# Substitutions in a nanobody designed against a Streptosporangiaceae DUF402 protein

Target, a DUF402 domain-containing protein from Streptosporangiaceae: MSRGEVAGGVRYFRRGWDEDRGDEYAHWGTCTFYLALDPEGYAHVQVEAYAGGTVIAYDADHDEDEYGGLTYDQLDLDEFAPYEIGEREFHEALSRLRPMNRRVHEAPD

Starting nanobody, numbered sequentially rather than by an antibody scheme: QLQLVESGGGLVQAGGSMRLSCAASGSASSPAVGWHRQAPGKQRELVAAIHSPGHNIDDSVKGRFTISRDNTKNTVYLQMNSLKVEDTAVYYCARIFGENGPAFYWGQGTQVTVSS

A model of the two together, with the target as the first chain:
């Protein structure tokens, strides 16, 4: 399955970590990830919401830039299960975010 | 500017050893780093990760590969011993958020080729 095709069984997650990036962007603060994962645990949408207000977004149309990129990790769906959210909640949350690395009409859905 | 630079790849005979280096520029913080690999026609897979205070190694390379860090050089190493032809791949380092976090920045990759 290509990363540009989202089949049924996509699951949505919101999870934060209590760490900054540890690089020149550490001043963005801690990060909350919004992830759309396929049934194998690969990310098709990744939105990073930083505590300081910065938002970075990745998907198949924009999977890498100077700030980083879409994770290629196979994420463990069982380990992520406590952070699962619904599809509507996911898209509503993303609708309130303004990625600095994307033009408004190109932001992930 | 965030930079990750992998080095140390090349051609090695099966049974041999090789050490890869991942040098990071940036702040004094030492984020978690993972080594991944991608063989032709395969998905990229995590091989090993190091984070404070621990680390993990994928079962397929356990006992042959080790991961370590030199915080004074902001460099993470992957020591690969007893190399096999199936270890042939492009090896990437990546910055990850702490334990079990997704990778958020990838290096450019270094080729490792193990000849029989």
């Amino acid at each position: 399955m290509s990363r540009g095709e989202v089949a049924g069984g996509v699951r949505y997650f919101r999870r934060g970590w209590d760490e900054d990036r540890g690089d020149e962007y550490a001043h963005w603060g801690t990060c909350t990830f919004y992830l759309a994962l396929d049934p194998e645990g690969y990310a098709h949408v990744q939105v990073e919401a930083y505590a300081g207000g910065t938002v970075i977004a990745y998907d198949a149309d924009h999977d890498e830039d100077e700030y980083g990129g879409l994770t290629y990790d196979q994420l463990d769906l069982d380990e992520f299960a406590p952070y699962e959210i619904g599809e509507r909640e996911f898209h509503e949350a993303l609708s309130r975010l303004r990625p600095m690395n994307r033009r408004v009409h190109e932001a992930p859905d | 500017q965030l930079q990750l630079v992998e080095s140390g790849g090349g051609l090695v005979q099966a049974g041999g050893s090789m050490r890869l280096s991942c040098a990071a520029s940036g702040s004094a913080s030492s984020p978690a780093v993972g080594w991944h690999r991608q063989a032709p026609g395969k998905q990229r897979e995590l091989v090993a990760a190091i984070h404070s205070p621990g680390h993990n190694i994928d079962d397929s390379v356990k006992g042959r590969f080790t991961i370590s860090r030199d915080n004074t050089k902001n460099t993470v190493y992957l020591q690969m011993n007893s190399l096999k032809v199936e270890d042939t791949a492009v090896y990437y380092c990546a910055r990850i958020f702490g334990e079990n976090g997704p990778a958020f920045y990838w290096g450019q990759g270094t080729q490792v080729t193990v000849s029989s």

All structures and effects on binding are computed rather than measured, and may be mistaken.

## 1. Positions 97 and 104

The first variant changes phenylalanine 97 to arginine and phenylalanine 104 to arginine in the binder's CDR3 loop. Phe97 lies against target Trp17, Asp20, Arg21, Cys31, Phe33 and Tyr50, while Phe104 touches target Arg21 and shares a backbone hydrogen bond with Gly69. The variant is predicted to bind worse than the starting design, which is retained. No reliable pose emerges. Exchanging rings for charged groups may cost nonpolar packing, but this comparison cannot separate the substitutions.

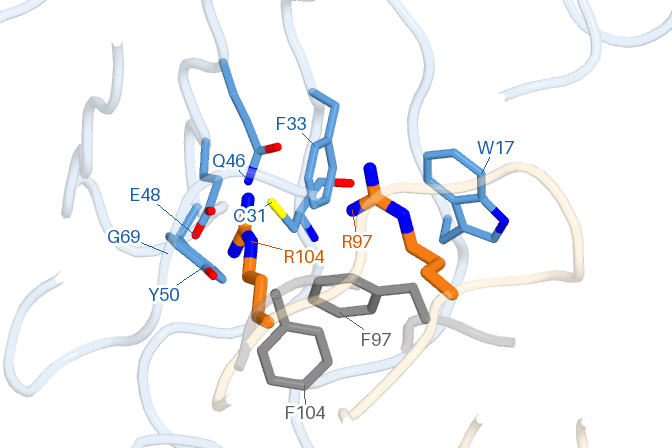
Arginines 97 and 104 (orange) and the original phenylalanines (gray), overlaid in the earlier pose, with target residues including Trp17, Phe33 and Gly69 (blue). Dashes in these pictures mark polar contacts in a single prediction; only those that persist from model to model count as bonds in the text.

## 2. Position 97

Phenylalanine 97 to valine replaces the binder ring resting on the target patch around Trp17, Cys31 and Phe33. Predicted affinity decreases sharply, and the nanobody cannot be placed with confidence. Valine, short and branched near the backbone, probably cannot reach across the patch.

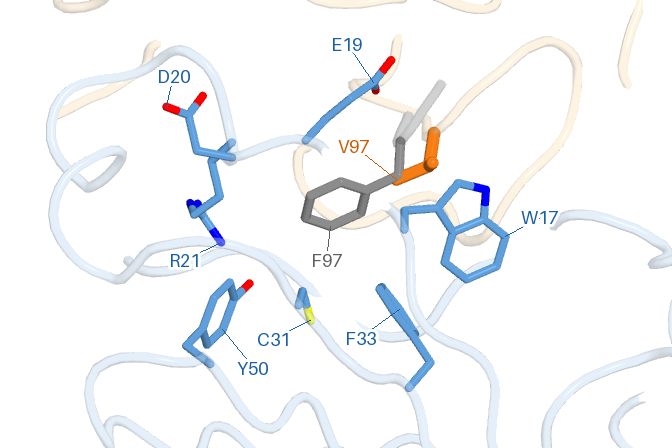
Phenylalanine 97 to valine, overlaid in the earlier pose, with target Trp17, Cys31 and Phe33.

## 3. Position 97

Phenylalanine 97 to arginine, now made alone, replaces the same ring. The substitution is predicted to be tolerated, though it is not carried forward. Arg97 contacts target Trp17, Arg21, Cys31 and Phe33 and makes a backbone hydrogen bond to Trp17, while binder Gln1 loses its bond to target Glu24. Arginine's long aliphatic stem may stand in for the ring, which implicates Arg104, alone or in combination, in variant 1.

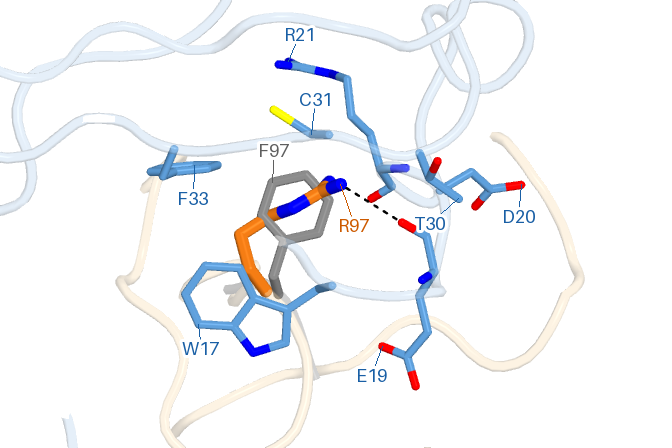
Phenylalanine 97 to arginine, with target Trp17, Arg21, Cys31 and Phe33.

## 4. Position 31

In CDR1, proline 31 to tyrosine alters a residue that only grazes target Arg21 and Gly22. Predicted affinity is essentially unchanged, and proline stays. Tyr31 settles against target Gly22, the pose shifts, and binder Tyr105 loses contact with target Gly68. The gain and loss may offset each other.

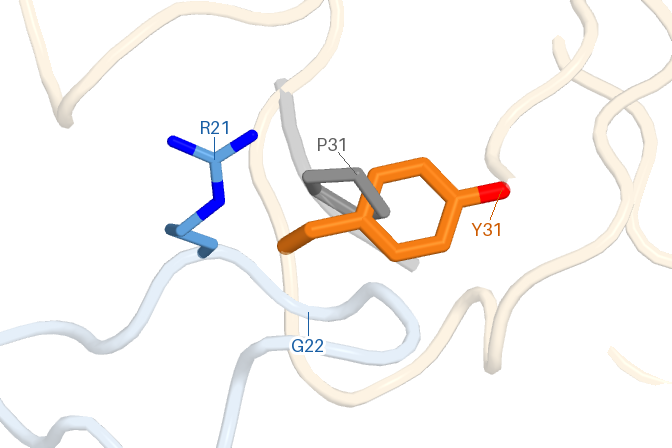
Proline 31 to tyrosine, with target Arg21 and Gly22.

## 5. Position 105

Tyrosine 105 to arginine replaces a CDR3 ring that leans on target Gly68. The modelled interaction gets stronger, making this the best design so far. Arg105 forms a salt bridge with target Glu24 and a hydrogen bond to the backbone of Glu66. A positive charge suits these acidic loops, apparently enough to outweigh repulsion from nearby target Arg21.

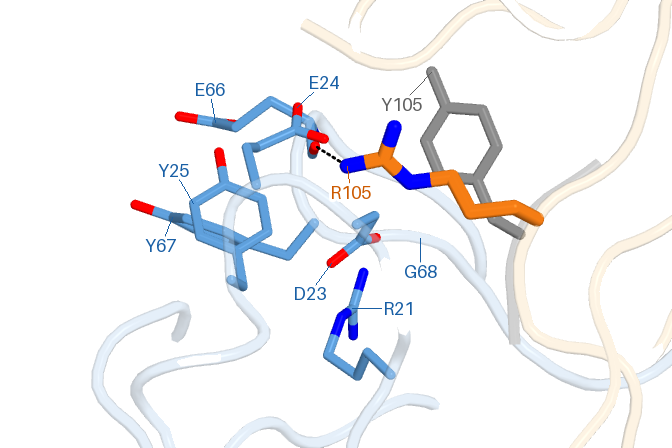
Tyrosine 105 to arginine, with target Arg21, Glu24, Glu66 and Gly68.

## 6. Positions 103 and 104

With Arg105 in place, this variant adds alanine 103 to leucine and phenylalanine 104 to tyrosine. Ala103 makes a backbone hydrogen bond to target Thr71, and Phe104 contacts target Arg21 and Gly69. Predicted affinity increases greatly, and both substitutions join Arg105 in the best design so far.

Leu103 keeps the backbone bond and fits against target Thr71, Tyr72 and Asp73. Tyr104 stays on target Arg21 and hydrogen-bonds to its backbone, while the Gly69 bond disappears. In the binder framework, His36 gains packing with target Tyr72, and Trp106 with target Gly69 and Thr71, although Gln43 loses its packing with target Tyr42. Fuller coverage of the target loop and the added hydroxyl may both help, but their shares are unresolved.

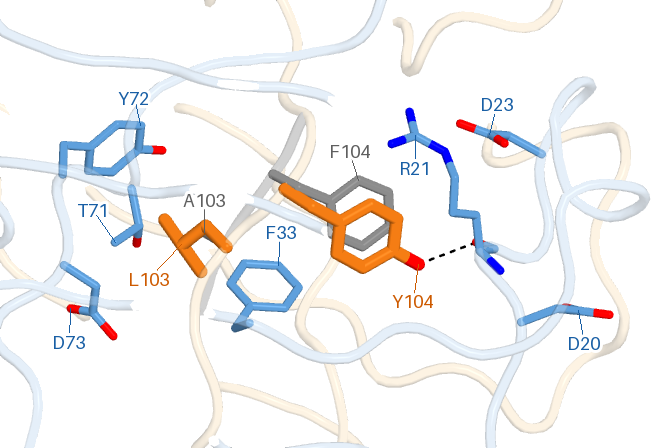
Alanine 103 to leucine and phenylalanine 104 to tyrosine, with target Arg21, Thr71, Tyr72 and Asp73.

## 7. Position 97

Phenylalanine 97 to tyrosine adds a hydroxyl to a ring now surrounded by target Trp17, Glu19, Asp20, Arg21, Cys31 and Phe33. The variant is predicted to bind far worse than the best design so far and has no dependable pose. The rigidly held hydroxyl may lack room, or be buried without a hydrogen-bonding partner.

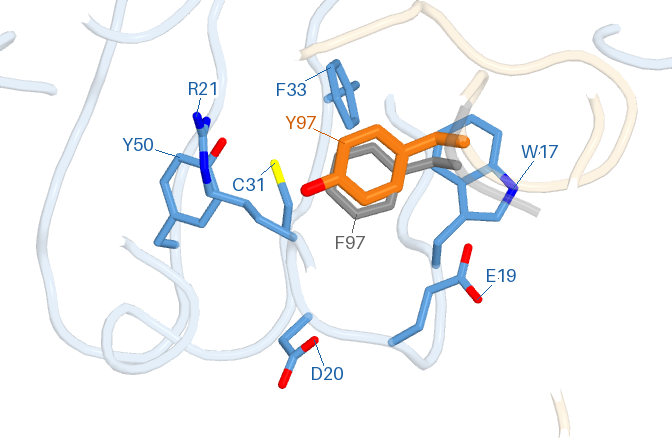
Phenylalanine 97 to tyrosine, with target Trp17, Cys31, Phe33 and Tyr50.

## 8. Position 97

Phenylalanine 97 to tryptophan enlarges the ring facing that same patch. The modelled interaction gets much weaker. Trp97 retains those neighbors and reaches target Tyr50, but the nanobody shifts. Binder His36 loses its hydrogen bond and packing with target Asp73, and binder Trp106 leaves target Thr71. The larger ring seems to fit only at the expense of contacts elsewhere.

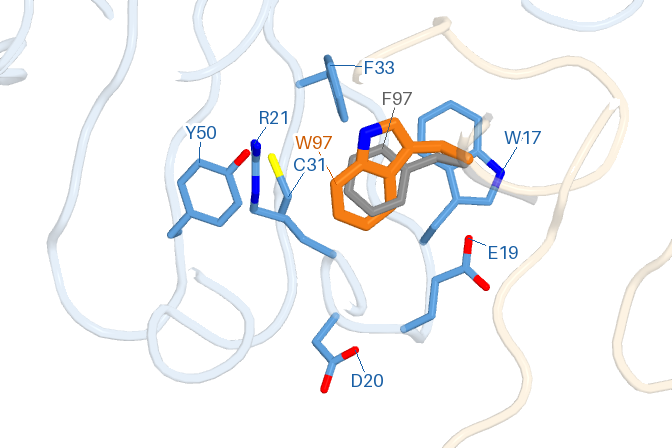
Phenylalanine 97 to tryptophan, with target Trp17, Arg21, Phe33 and Tyr50.

## 9. Positions 97 and 104

Phenylalanine 97 to leucine is paired with tyrosine 104 to tryptophan. The old residues contact the target's Trp17 patch and Arg21, respectively. Together the substitutions are predicted to be tolerated, but neither is adopted.

Leu97 touches only target Trp17, Glu19 and Phe33. Trp104 spreads over target Glu19, Asp20, Arg21, Phe33 and Tyr50, hydrogen-bonding to the last. Binder Arg95 gains a salt bridge to target Glu19 and bonds to the backbones of Asp20 and Arg21, while binder His36 loses its hold on target Asp73. The larger residue at 104 plausibly covers surface vacated at 97.

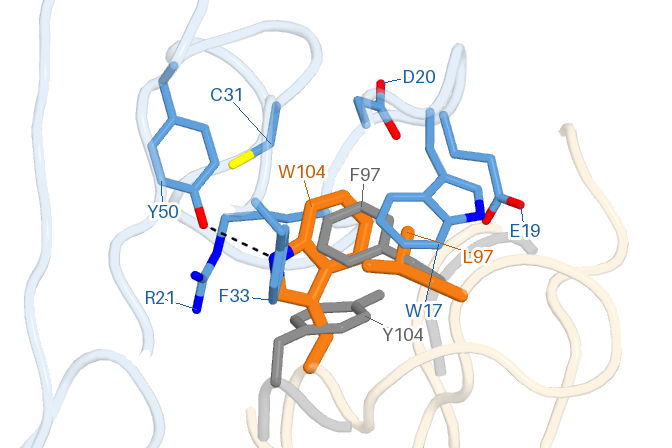
Phenylalanine 97 to leucine and tyrosine 104 to tryptophan, with target Trp17, Glu19, Phe33 and Tyr50.

## 10. Position 100

Asparagine 100 to isoleucine changes a CDR3 residue in marginal contact with target Leu75, Glu79 and Phe80. It is predicted to be severely damaging, leaving the binding geometry uncertain. Such light contacts do not explain the loss. Asparagine may permit a loop turn that isoleucine disfavors.

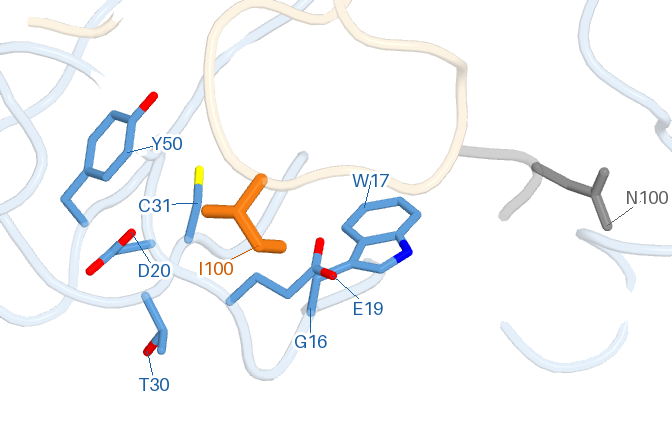
Asparagine 100 to isoleucine, overlaid in the earlier pose, with target Trp17, Glu19 and Cys31.

## 11. Positions 100 and 104

This variant combines asparagine 100 to proline with tyrosine 104 to arginine. Asn100 sits loosely near target Glu79, and Tyr104 packs and hydrogen-bonds with target Arg21. Predicted affinity decreases steeply, and no convincing pose is found. Proline could distort the loop, and arginine could repel target Arg21. Either or both may be responsible.

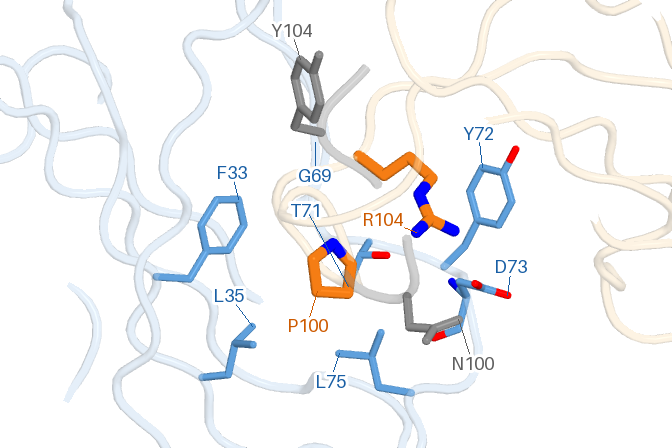
Asparagine 100 to proline and tyrosine 104 to arginine, overlaid in the earlier pose, with target Phe33, Thr71 and Leu75.

## 12. Positions 96 and 104

Isoleucine 96 to valine accompanies tyrosine 104 to histidine. Ile96 skims target Glu19, while Tyr104 holds target Arg21. The pair is predicted to bind much worse. Val96 remains peripheral, and His104 still touches target Arg21 but lacks the bond to its backbone. Binder His36 also separates from target Asp73. These losses may account for the result, though neither substitution is isolated.

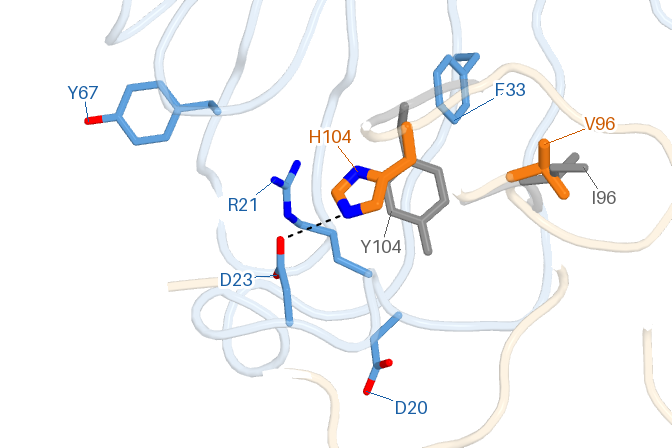
Isoleucine 96 to valine and tyrosine 104 to histidine, with target Asp20, Arg21 and Asp23.

## 13. Positions 95 and 101

The substitutions are arginine 95 to tryptophan and glycine 101 to leucine. Arg95 rests against target Asp23, and Gly101 brushes target Trp17 and Leu75. The modelled interaction becomes far weaker, with no well-defined placement. Removing a positive charge beside an acidic loop and crowding a flexible glycine position are both possible causes.

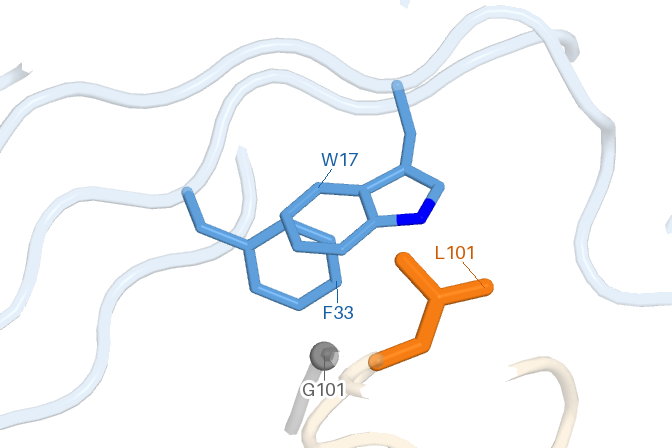
Glycine 101 to leucine, with target Trp17 and Phe33.

## 14. Positions 97 and 102

Phenylalanine 97 to glutamine is made with proline 102 to glycine. Both old residues contact target Trp17 and Phe33, and Pro102 also meets target Thr71. The combination is predicted to be highly damaging. The nanobody adopts a different pose in which neither new residue keeps a consistent target contact. Lost nonpolar surface and a looser loop may each contribute.

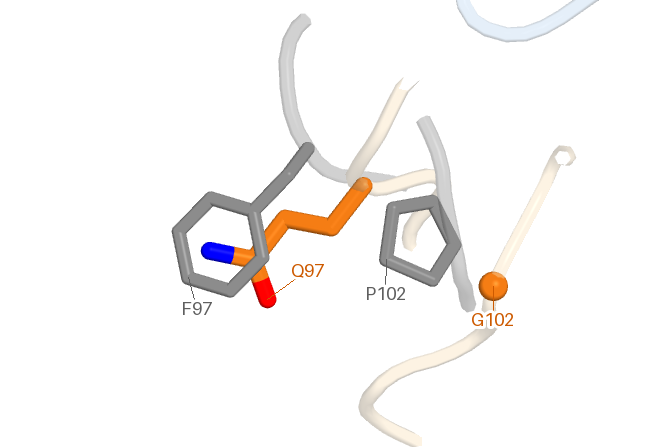
Phenylalanine 97 to glutamine and proline 102 to glycine, with the earlier binder overlaid on the variant's pose.

## 15. Position 94

Alanine 94 to leucine enlarges a residue at the base of CDR3 that scarcely reaches target Tyr72. A large decrease in predicted affinity follows. Leu94 makes similarly slight contact, yet the nanobody sits differently. Direct contacts offer no explanation, but the extra bulk may disturb the binder's own packing.

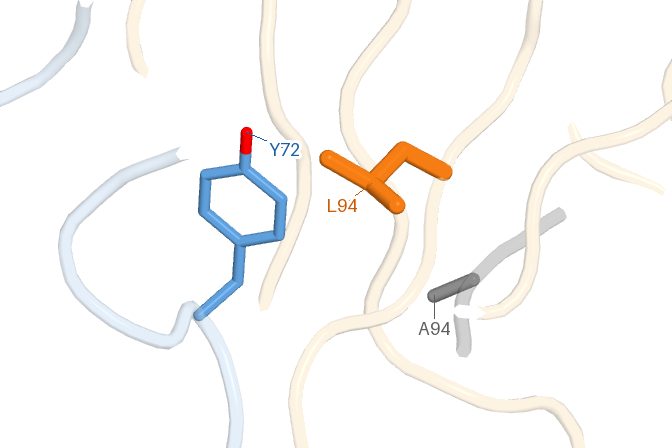
Alanine 94 to leucine, with target Tyr72.

## 16. Positions 102 and 105

Proline 102 to glycine is combined with arginine 105 to tyrosine. Pro102 lies on target Trp17, Phe33 and Thr71. Arg105 forms salt bridges with target Asp23 and Glu24 and also contacts Glu66 and Gly68. The variant is predicted to bind far worse than the best design so far. It takes another pose, with neither new residue steadily engaging the target. Losing the salt bridges probably matters, given variant 5, while the glycine's share cannot be separated.

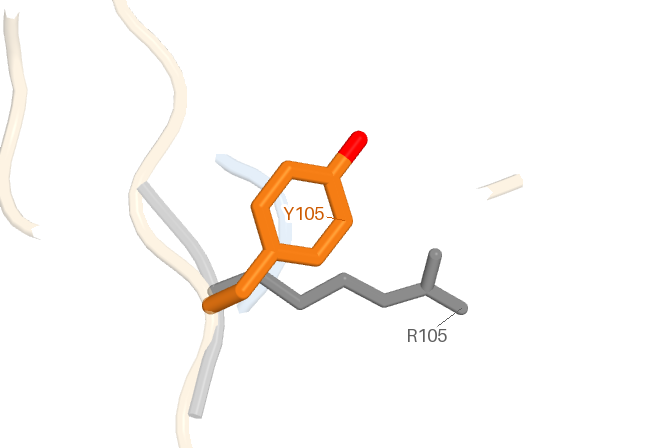
Arginine 105 to tyrosine, with the earlier binder overlaid on the variant's pose.

## The resulting design and what the target favors

Variant 6, carrying Leu103, Tyr104 and Arg105, is the best overall. It is predicted to bind far better than the starting design, and its interface is modelled with moderate confidence.

Final sequence: QLQLVESGGGLVQAGGSMRLSCAASGSASSPAVGWHRQAPGKQRELVAAIHSPGHNIDDSVKGRFTISRDNTKNTVYLQMNSLKVEDTAVYYCARIFGENGPLYRWGQGTQVTVSS

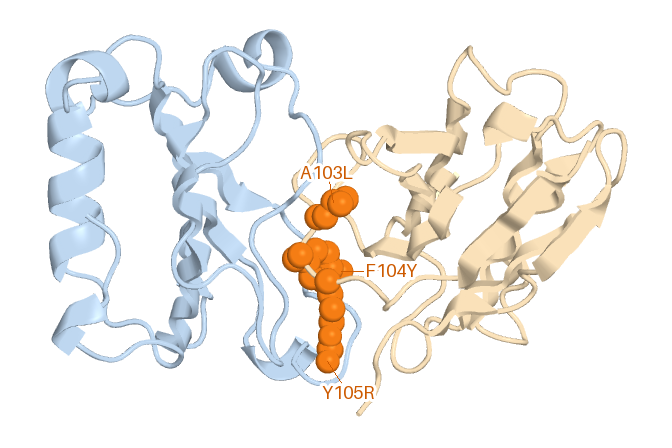
The final complex, with the target pale blue, the binder pale orange and the substituted side chains as orange spheres.

The predictions favor an interface carried by CDR3. Binder Phe97 and Pro102 supply nonpolar surface for target Trp17 and Phe33, and Arg105 supplies a long, positive side chain for target Asp23 and Glu24. Leu103 and Tyr104 are favored as a pair, with an aliphatic side chain along target Thr71 to Asp73 and a hydrogen-bonding ring on target Arg21. The binder's framework residues His36 and Trp106 support this arrangement around target Tyr72.

At binder position 97, the predictions argue against valine, tyrosine and tryptophan, while tolerating arginine in the starting design and leucine alongside Trp104. They also disfavor leucine at 94 and isoleucine at 100, although the existing residues hardly meet the target. Arginine or histidine at 104, glycine at 102, and the changes at 95, 96 and 101 warrant caution, but are seen only in double substitutions. Overall, the models favor side chains that add packing or complementary charge while leaving CDR3 seated on the target's aromatic patch.